Side-chain swaps in a minibinder against a YchJ-like protein

The target was the YchJ-like middle NTF2-like domain-containing protein from Bacteroidota.

Target sequence: METELCRCCSGLKYVDCCKSYHQLQADAKTPEALMRSRYCAYALHLADYIVLTTHPNLRHLHQKETILAWAKANSWLKLEICAAENNIVEFKAYYLHQNSMQVHHERSTFLVYKQKWFYLDGEYF

Starting binder sequence: MDLERFAEALQRAMQMPPPAFAEILYLKERDPGLSAEELKRRAGRKFRRNPERQREFEEAFAELWREYQ

Co-folded model of the target and the binder:
Amino acid sequence: METELCRCCSGLKYVDCCKSYHQLQADAKTPEALMRSRYCAYALHLADYIVLTTHPNLRHLHQKETILAWAKANSWLKLEICAAENNIVEFKAYYLHQNSMQVHHERSTFLVYKQKWFYLDGEYF
Amino acid sequence: MDLERFAEALQRAMQMPPPAFAEILYLKERDPGLSAEELKRRAGRKFRRNPERQREFEEAFAELWREYQ
């Protein structure tokens, strides 16, 4: 556990990367850091973190139970950050769904609310 | 209609991570008079970079909309 690489594919150990965000001891300082922490949360089945890091105005539209079921239904393989600039992150998430390789390619928008970054929405390729 | 369940069904049909279609709920909350066609058009913009997926979305939307009326 203490020596495992972070599932976000940053190359850092989990304890030096996403753990502090998941424990709510630090806030992600960039959209990329937030996106990495959210991918890692999917891989670790931390559905509360996904809800919490969704923009407050949209949060009520997202069901924790649905997010958890989705996270558990997939085997999370890799995250690739294609571009990160300003409030936009383009990424590819690789996972197995029912033993079939899937690639989720998204261009996500993030917004600041009360001095914290939140996920807003995305466009899909 | 139960728009939340509609959006969840659409998300599953499109094999996308939640909350892929929360925008649909948001649009209807802000403008309850939006027609199904207008809602489909606006929500479908997220697929504008992939025409095949956009066609798939439009078919799934139409089928599920009839089912959840």

Every structure and every effect on binding described here was a computational prediction, and none was measured.

The first mutant changed M to K at position 16, in a binder loop, and showed no change in predicted affinity from the starting design, which remained the reference. The methionine had rested against target Y124. Lysine kept that contact, reached target H104 and hydrogen bonded to the backbone of target F125, but these additions brought no evident benefit.

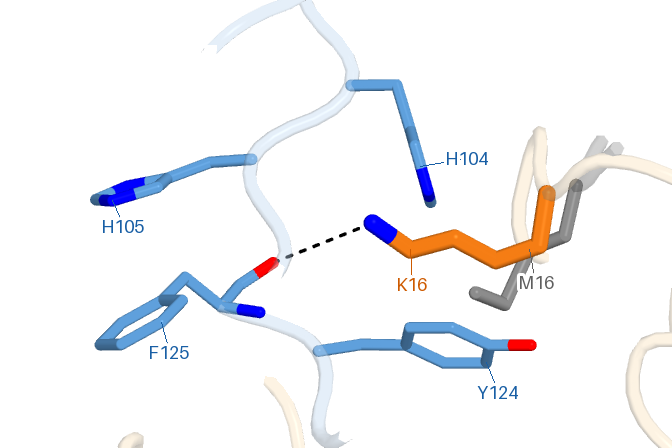
M to K at position 16, with the old side chain in gray, the new one in orange and target H104, H105, Y124 and F125 in blue. Each close-up shows one of several predicted models, with close polar atoms joined by dashes; some don't hold up in repeat predictions, and the text doesn't count them.

With P to Y at position 19, in the binder's second helix, predicted binding improved greatly. Proline had touched only target H62, whereas tyrosine also reached target Y42, E106 and Y119 and hydrogen bonded to E106. Binder A20 gained a backbone hydrogen bond to target Y124 as well. A large ring with a polar tip probably filled space that proline had left empty. This mutant became the reference.

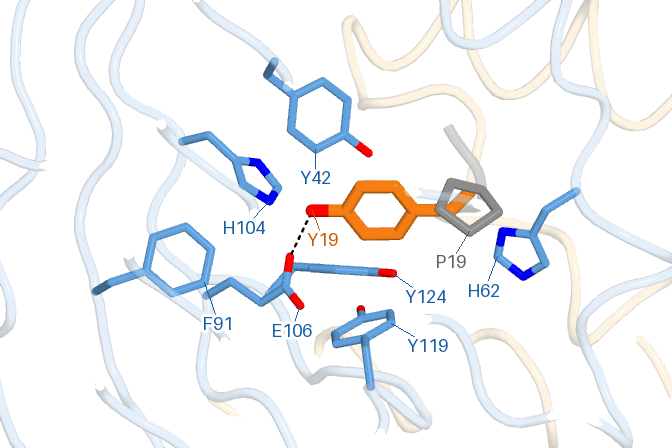
P to Y at position 19, with target residues including Y42, H62, E106 and Y119.

Relative to that reference, Y to R at position 26, in the same helix, made a better binder in the prediction. Tyrosine had lain against target L58 and L61, and arginine kept only L58. Meanwhile binder Y19 shifted away from target E106 and Y119 toward L61 and Q63. These contacts did not readily explain the gain. The swap was carried forward.

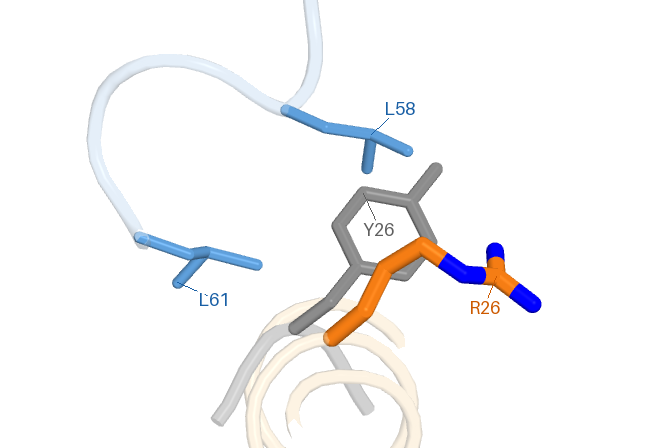
Y to R at position 26, beside target L58 and L61.

The next mutant combined E to R at position 4, in the first helix, with Y to H at position 19, and showed a gain in predicted affinity over the reference. The glutamate had by then no stable partner, while arginine hydrogen bonded to the backbone of target L61 and lay along Q63. Histidine gave up the tyrosine's contacts with the target stretch from L61 to I67, instead hydrogen bonding to target E106 and Y119 and touching Y119 and Y124. Its compact ring, able to donate and accept hydrogen bonds, plausibly suited this polar and aromatic site, although the comparison could not divide the credit. Binder E8 also gained a hydrogen bond to target T66, and binder R26 now reached target L61. Both swaps entered the reference.

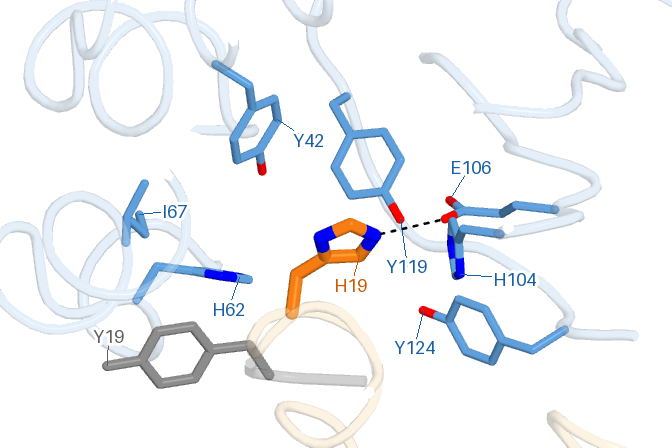
Y to H at position 19, with target residues including H62, E106, Y119 and Y124.

For Q to N at position 11 together with K to H at position 46, predicted binding worsened. In the first helix, glutamine had grazed target T66 and W70, and the shorter asparagine held no lasting contact. In the third helix, histidine preserved the lysine's backbone pairing with target Y124 and added a hydrogen bond to the backbone of G122, but lost the salt bridge to target D121. The bond from binder E8 to target T66 also disappeared. Losing the charge pair was a plausible cause, though neither swap was tested alone, and neither was kept.

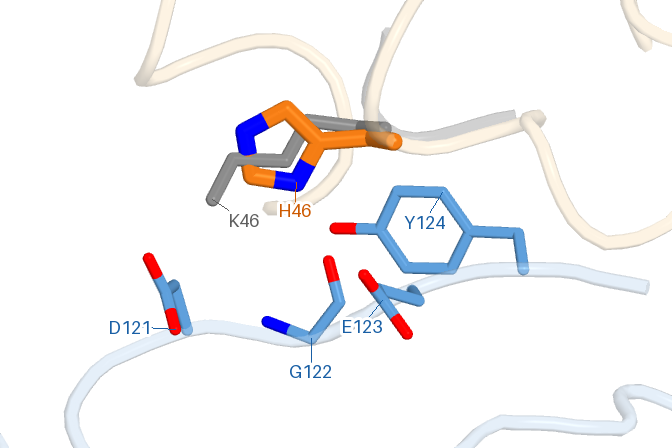
K to H at position 46, beside target D121, G122, E123 and Y124.

Swapping H to D at position 19 was predicted to make a poorer binder than the reference. Aspartate hydrogen bonded to target H62 but lost the histidine's contacts with target E106, Y119 and Y124. A short, negative side chain was probably ill suited to a site containing the acidic E106, and histidine stayed.

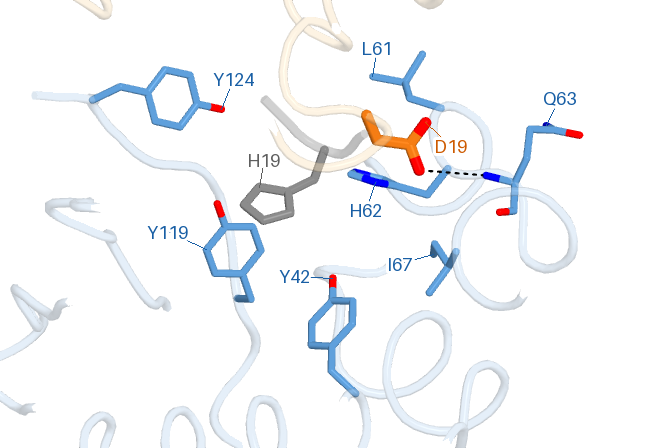
H to D at position 19, with target residues including H62, Y119 and Y124.

Compared with the reference, the mutant carrying R to T at position 26 showed a large loss of predicted affinity. Arginine had stretched across target L58 and L61, whereas threonine only brushed L61. Binder R4 and E8 also lost their hold on the target. Both tyrosine and arginine had reached L58, which suggested that length mattered here, and a beta-branched residue may also have suited the helix less well. Arginine was retained.

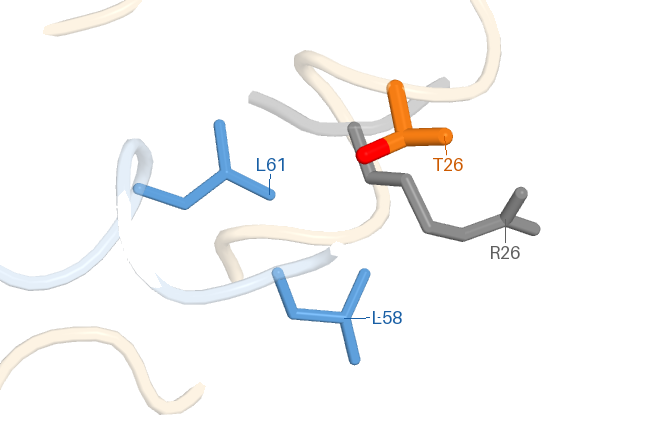
R to T at position 26, beside target L58 and L61.

With R to L at position 4, predicted binding held steady, and the reference was unchanged. Leucine still touched target Q63 but could not reproduce the arginine's hydrogen bond to the backbone of target L61. That bond therefore seemed dispensable, hinting that binder H19 had mattered more in the earlier paired swap.

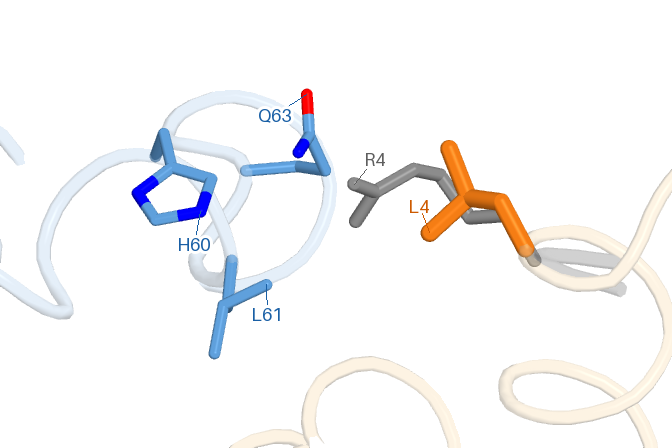
R to L at position 4, near target H60, L61 and Q63.

Changing A to T at position 22, in the second helix, gave a binder computed to be equivalent to the reference. Alanine had scarcely reached target L61 and H62, and threonine met both more fully. There was apparently room for a slightly larger side chain but no reward for it, so alanine remained.

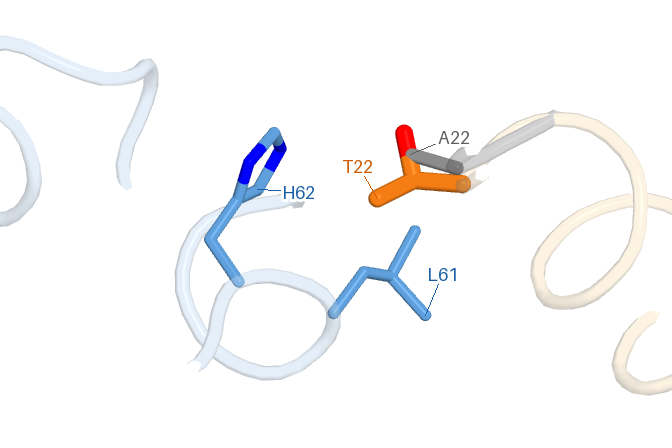
A to T at position 22, beside target L61 and H62.

The mutant with F to L at position 6 showed no change in predicted affinity against the reference and was not adopted. Neither side chain at this first-helix position made a persistent contact with the target. The hydrogen bond from binder E8 to target T66 was lost without apparent cost.

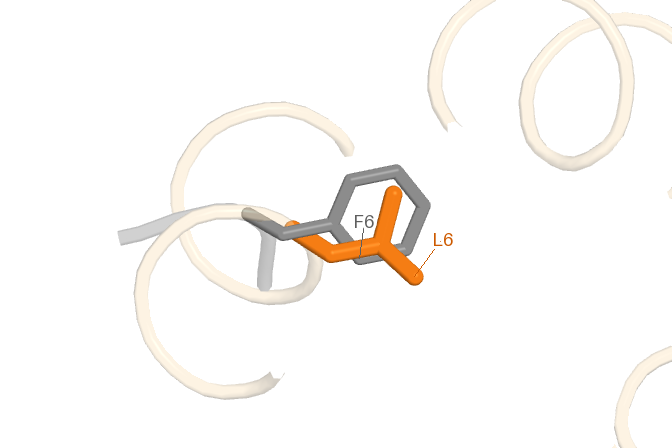
F to L at position 6, with no target residue near enough to be drawn.

For A to L at position 20, in the second helix, modelled binding worsened. Alanine had sat against target Y124, yet the larger leucine hardly met it, and binder R4 and E8 lost their target contacts. The extra bulk may have fitted poorly and shifted the way the binder sat. The swap was discarded.

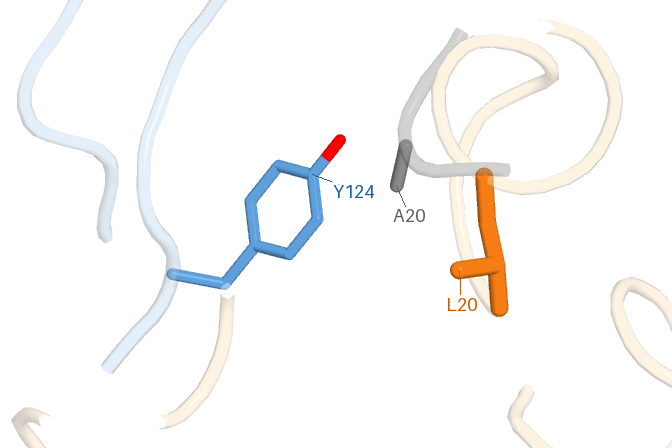
A to L at position 20, beside target Y124.

Relative to the reference, E to L at position 8 made an equivalent binder in the prediction. The glutamate's hydrogen bond to target T66 gave way to a glancing contact, again suggesting that this bond contributed little. The reference kept its glutamate.

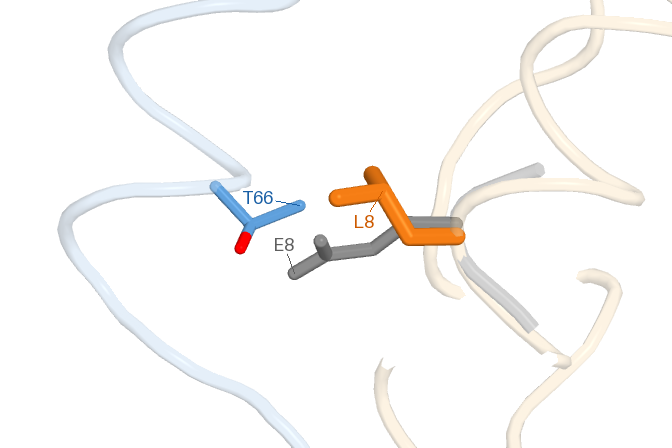
E to L at position 8, beside target T66.

The mutant carrying R to E at position 49, in the loop after the third helix, showed about the same predicted affinity as the reference. Arginine had formed a salt bridge with target E123 while lying near the like charge of target R107. Glutamate reversed the arrangement, pairing with R107 and lying near E123, and both residues touched target F125. Attraction and repulsion probably offset each other in either case, and the swap was not kept.

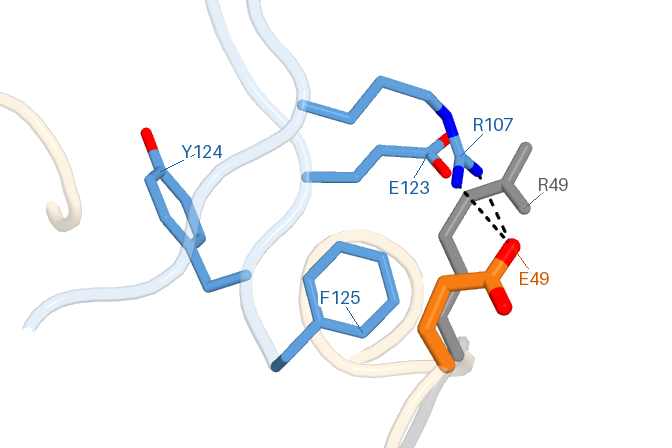
R to E at position 49, with target R107, E123, Y124 and F125.

With H to M at position 19 and A to T at position 22 together, predicted binding worsened. Methionine touched only target H62, giving up the histidine's hydrogen bonds and aromatic neighbours, while threonine again met target L61 and H62. Because the threonine had been neutral alone, the loss most likely came from position 19. Neither swap was carried forward.

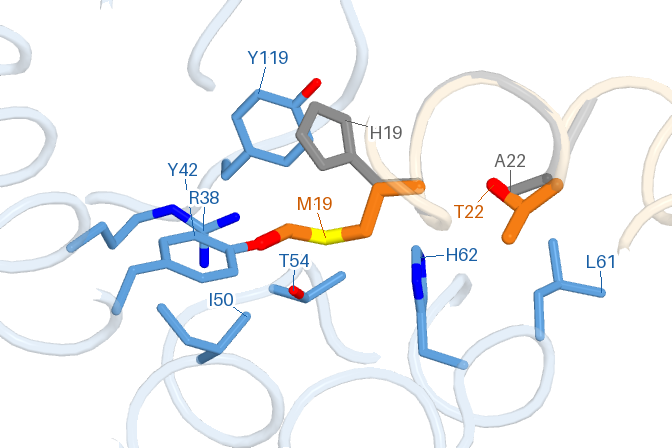
H to M at position 19 and A to T at position 22, with target residues including Y42, L61, H62 and Y119.

Swapping E to K at position 8 was predicted to give a binder on a par with the reference, which stayed as it was. Lysine leaned against target T66 where glutamate had hydrogen bonded to it. Acidic, hydrophobic and basic residues had thus all fared alike at this position.

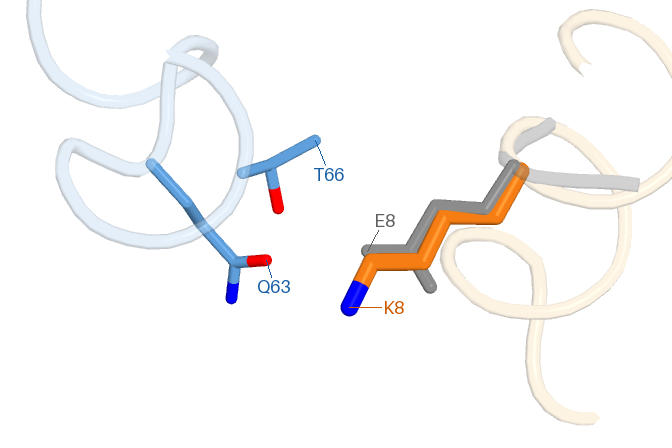
E to K at position 8, near target Q63 and T66.

In comparison to the reference, the mutant with L to M at position 25, in the second helix, showed no change in expected affinity. The flexible methionine settled against target L61, which leucine had only skimmed. As at binder position 22, closer contact with L61 brought no clear benefit, and the swap was not adopted.

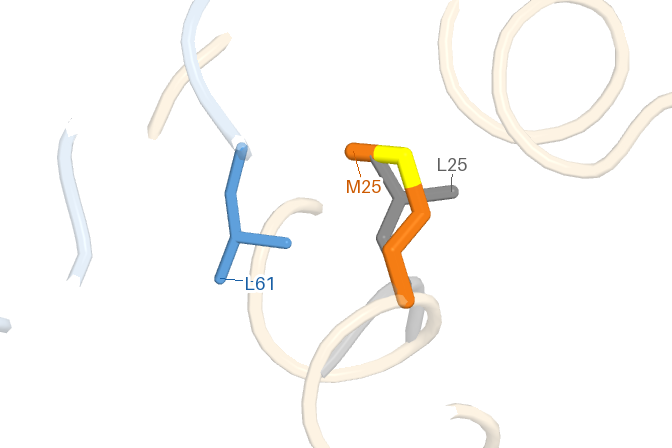
L to M at position 25, beside target L61.

The best design overall carried E to R at position 4, P to H at position 19 by way of tyrosine, and Y to R at position 26. It was predicted to bind far better than the starting design, and its interface was modelled with confidence.

Final binder sequence: MDLRRFAEALQRAMQMPPHAFAEILRLKERDPGLSAEELKRRAGRKFRRNPERQREFEEAFAELWREYQ

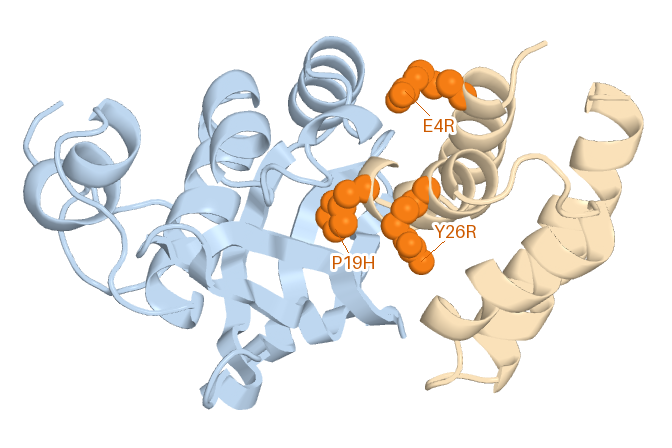
The final complex, with the target in pale blue, the binder in pale orange and the side chains that differ from the start as orange spheres.

Taken together, the predictions favored three features in the binder's second helix. Position 19 did best with a ring capable of hydrogen bonding, finally a histidine engaging target E106, Y119 and Y124. Position 20 did better with a small alanine against target Y124, and position 26 did best with a long arginine across target L58 and L61. Lysine at binder position 46, paired with target D121, also appeared worth keeping, on the less certain evidence of a double swap. The modelled interface further included binder P17 and P18 against target W70, binder E29 at target H60, and binder F47 to N50 along target E123 to F125, though of these only position 49 was varied.

Binder positions 4, 6, 8, 16, 22, 25 and 49 tolerated the single swaps tried, and added contacts there did not raise predicted affinity. The predictions argued against proline, aspartate or methionine at position 19, a bulky leucine at position 20 and, most strongly among the rejected swaps, a short threonine at position 26.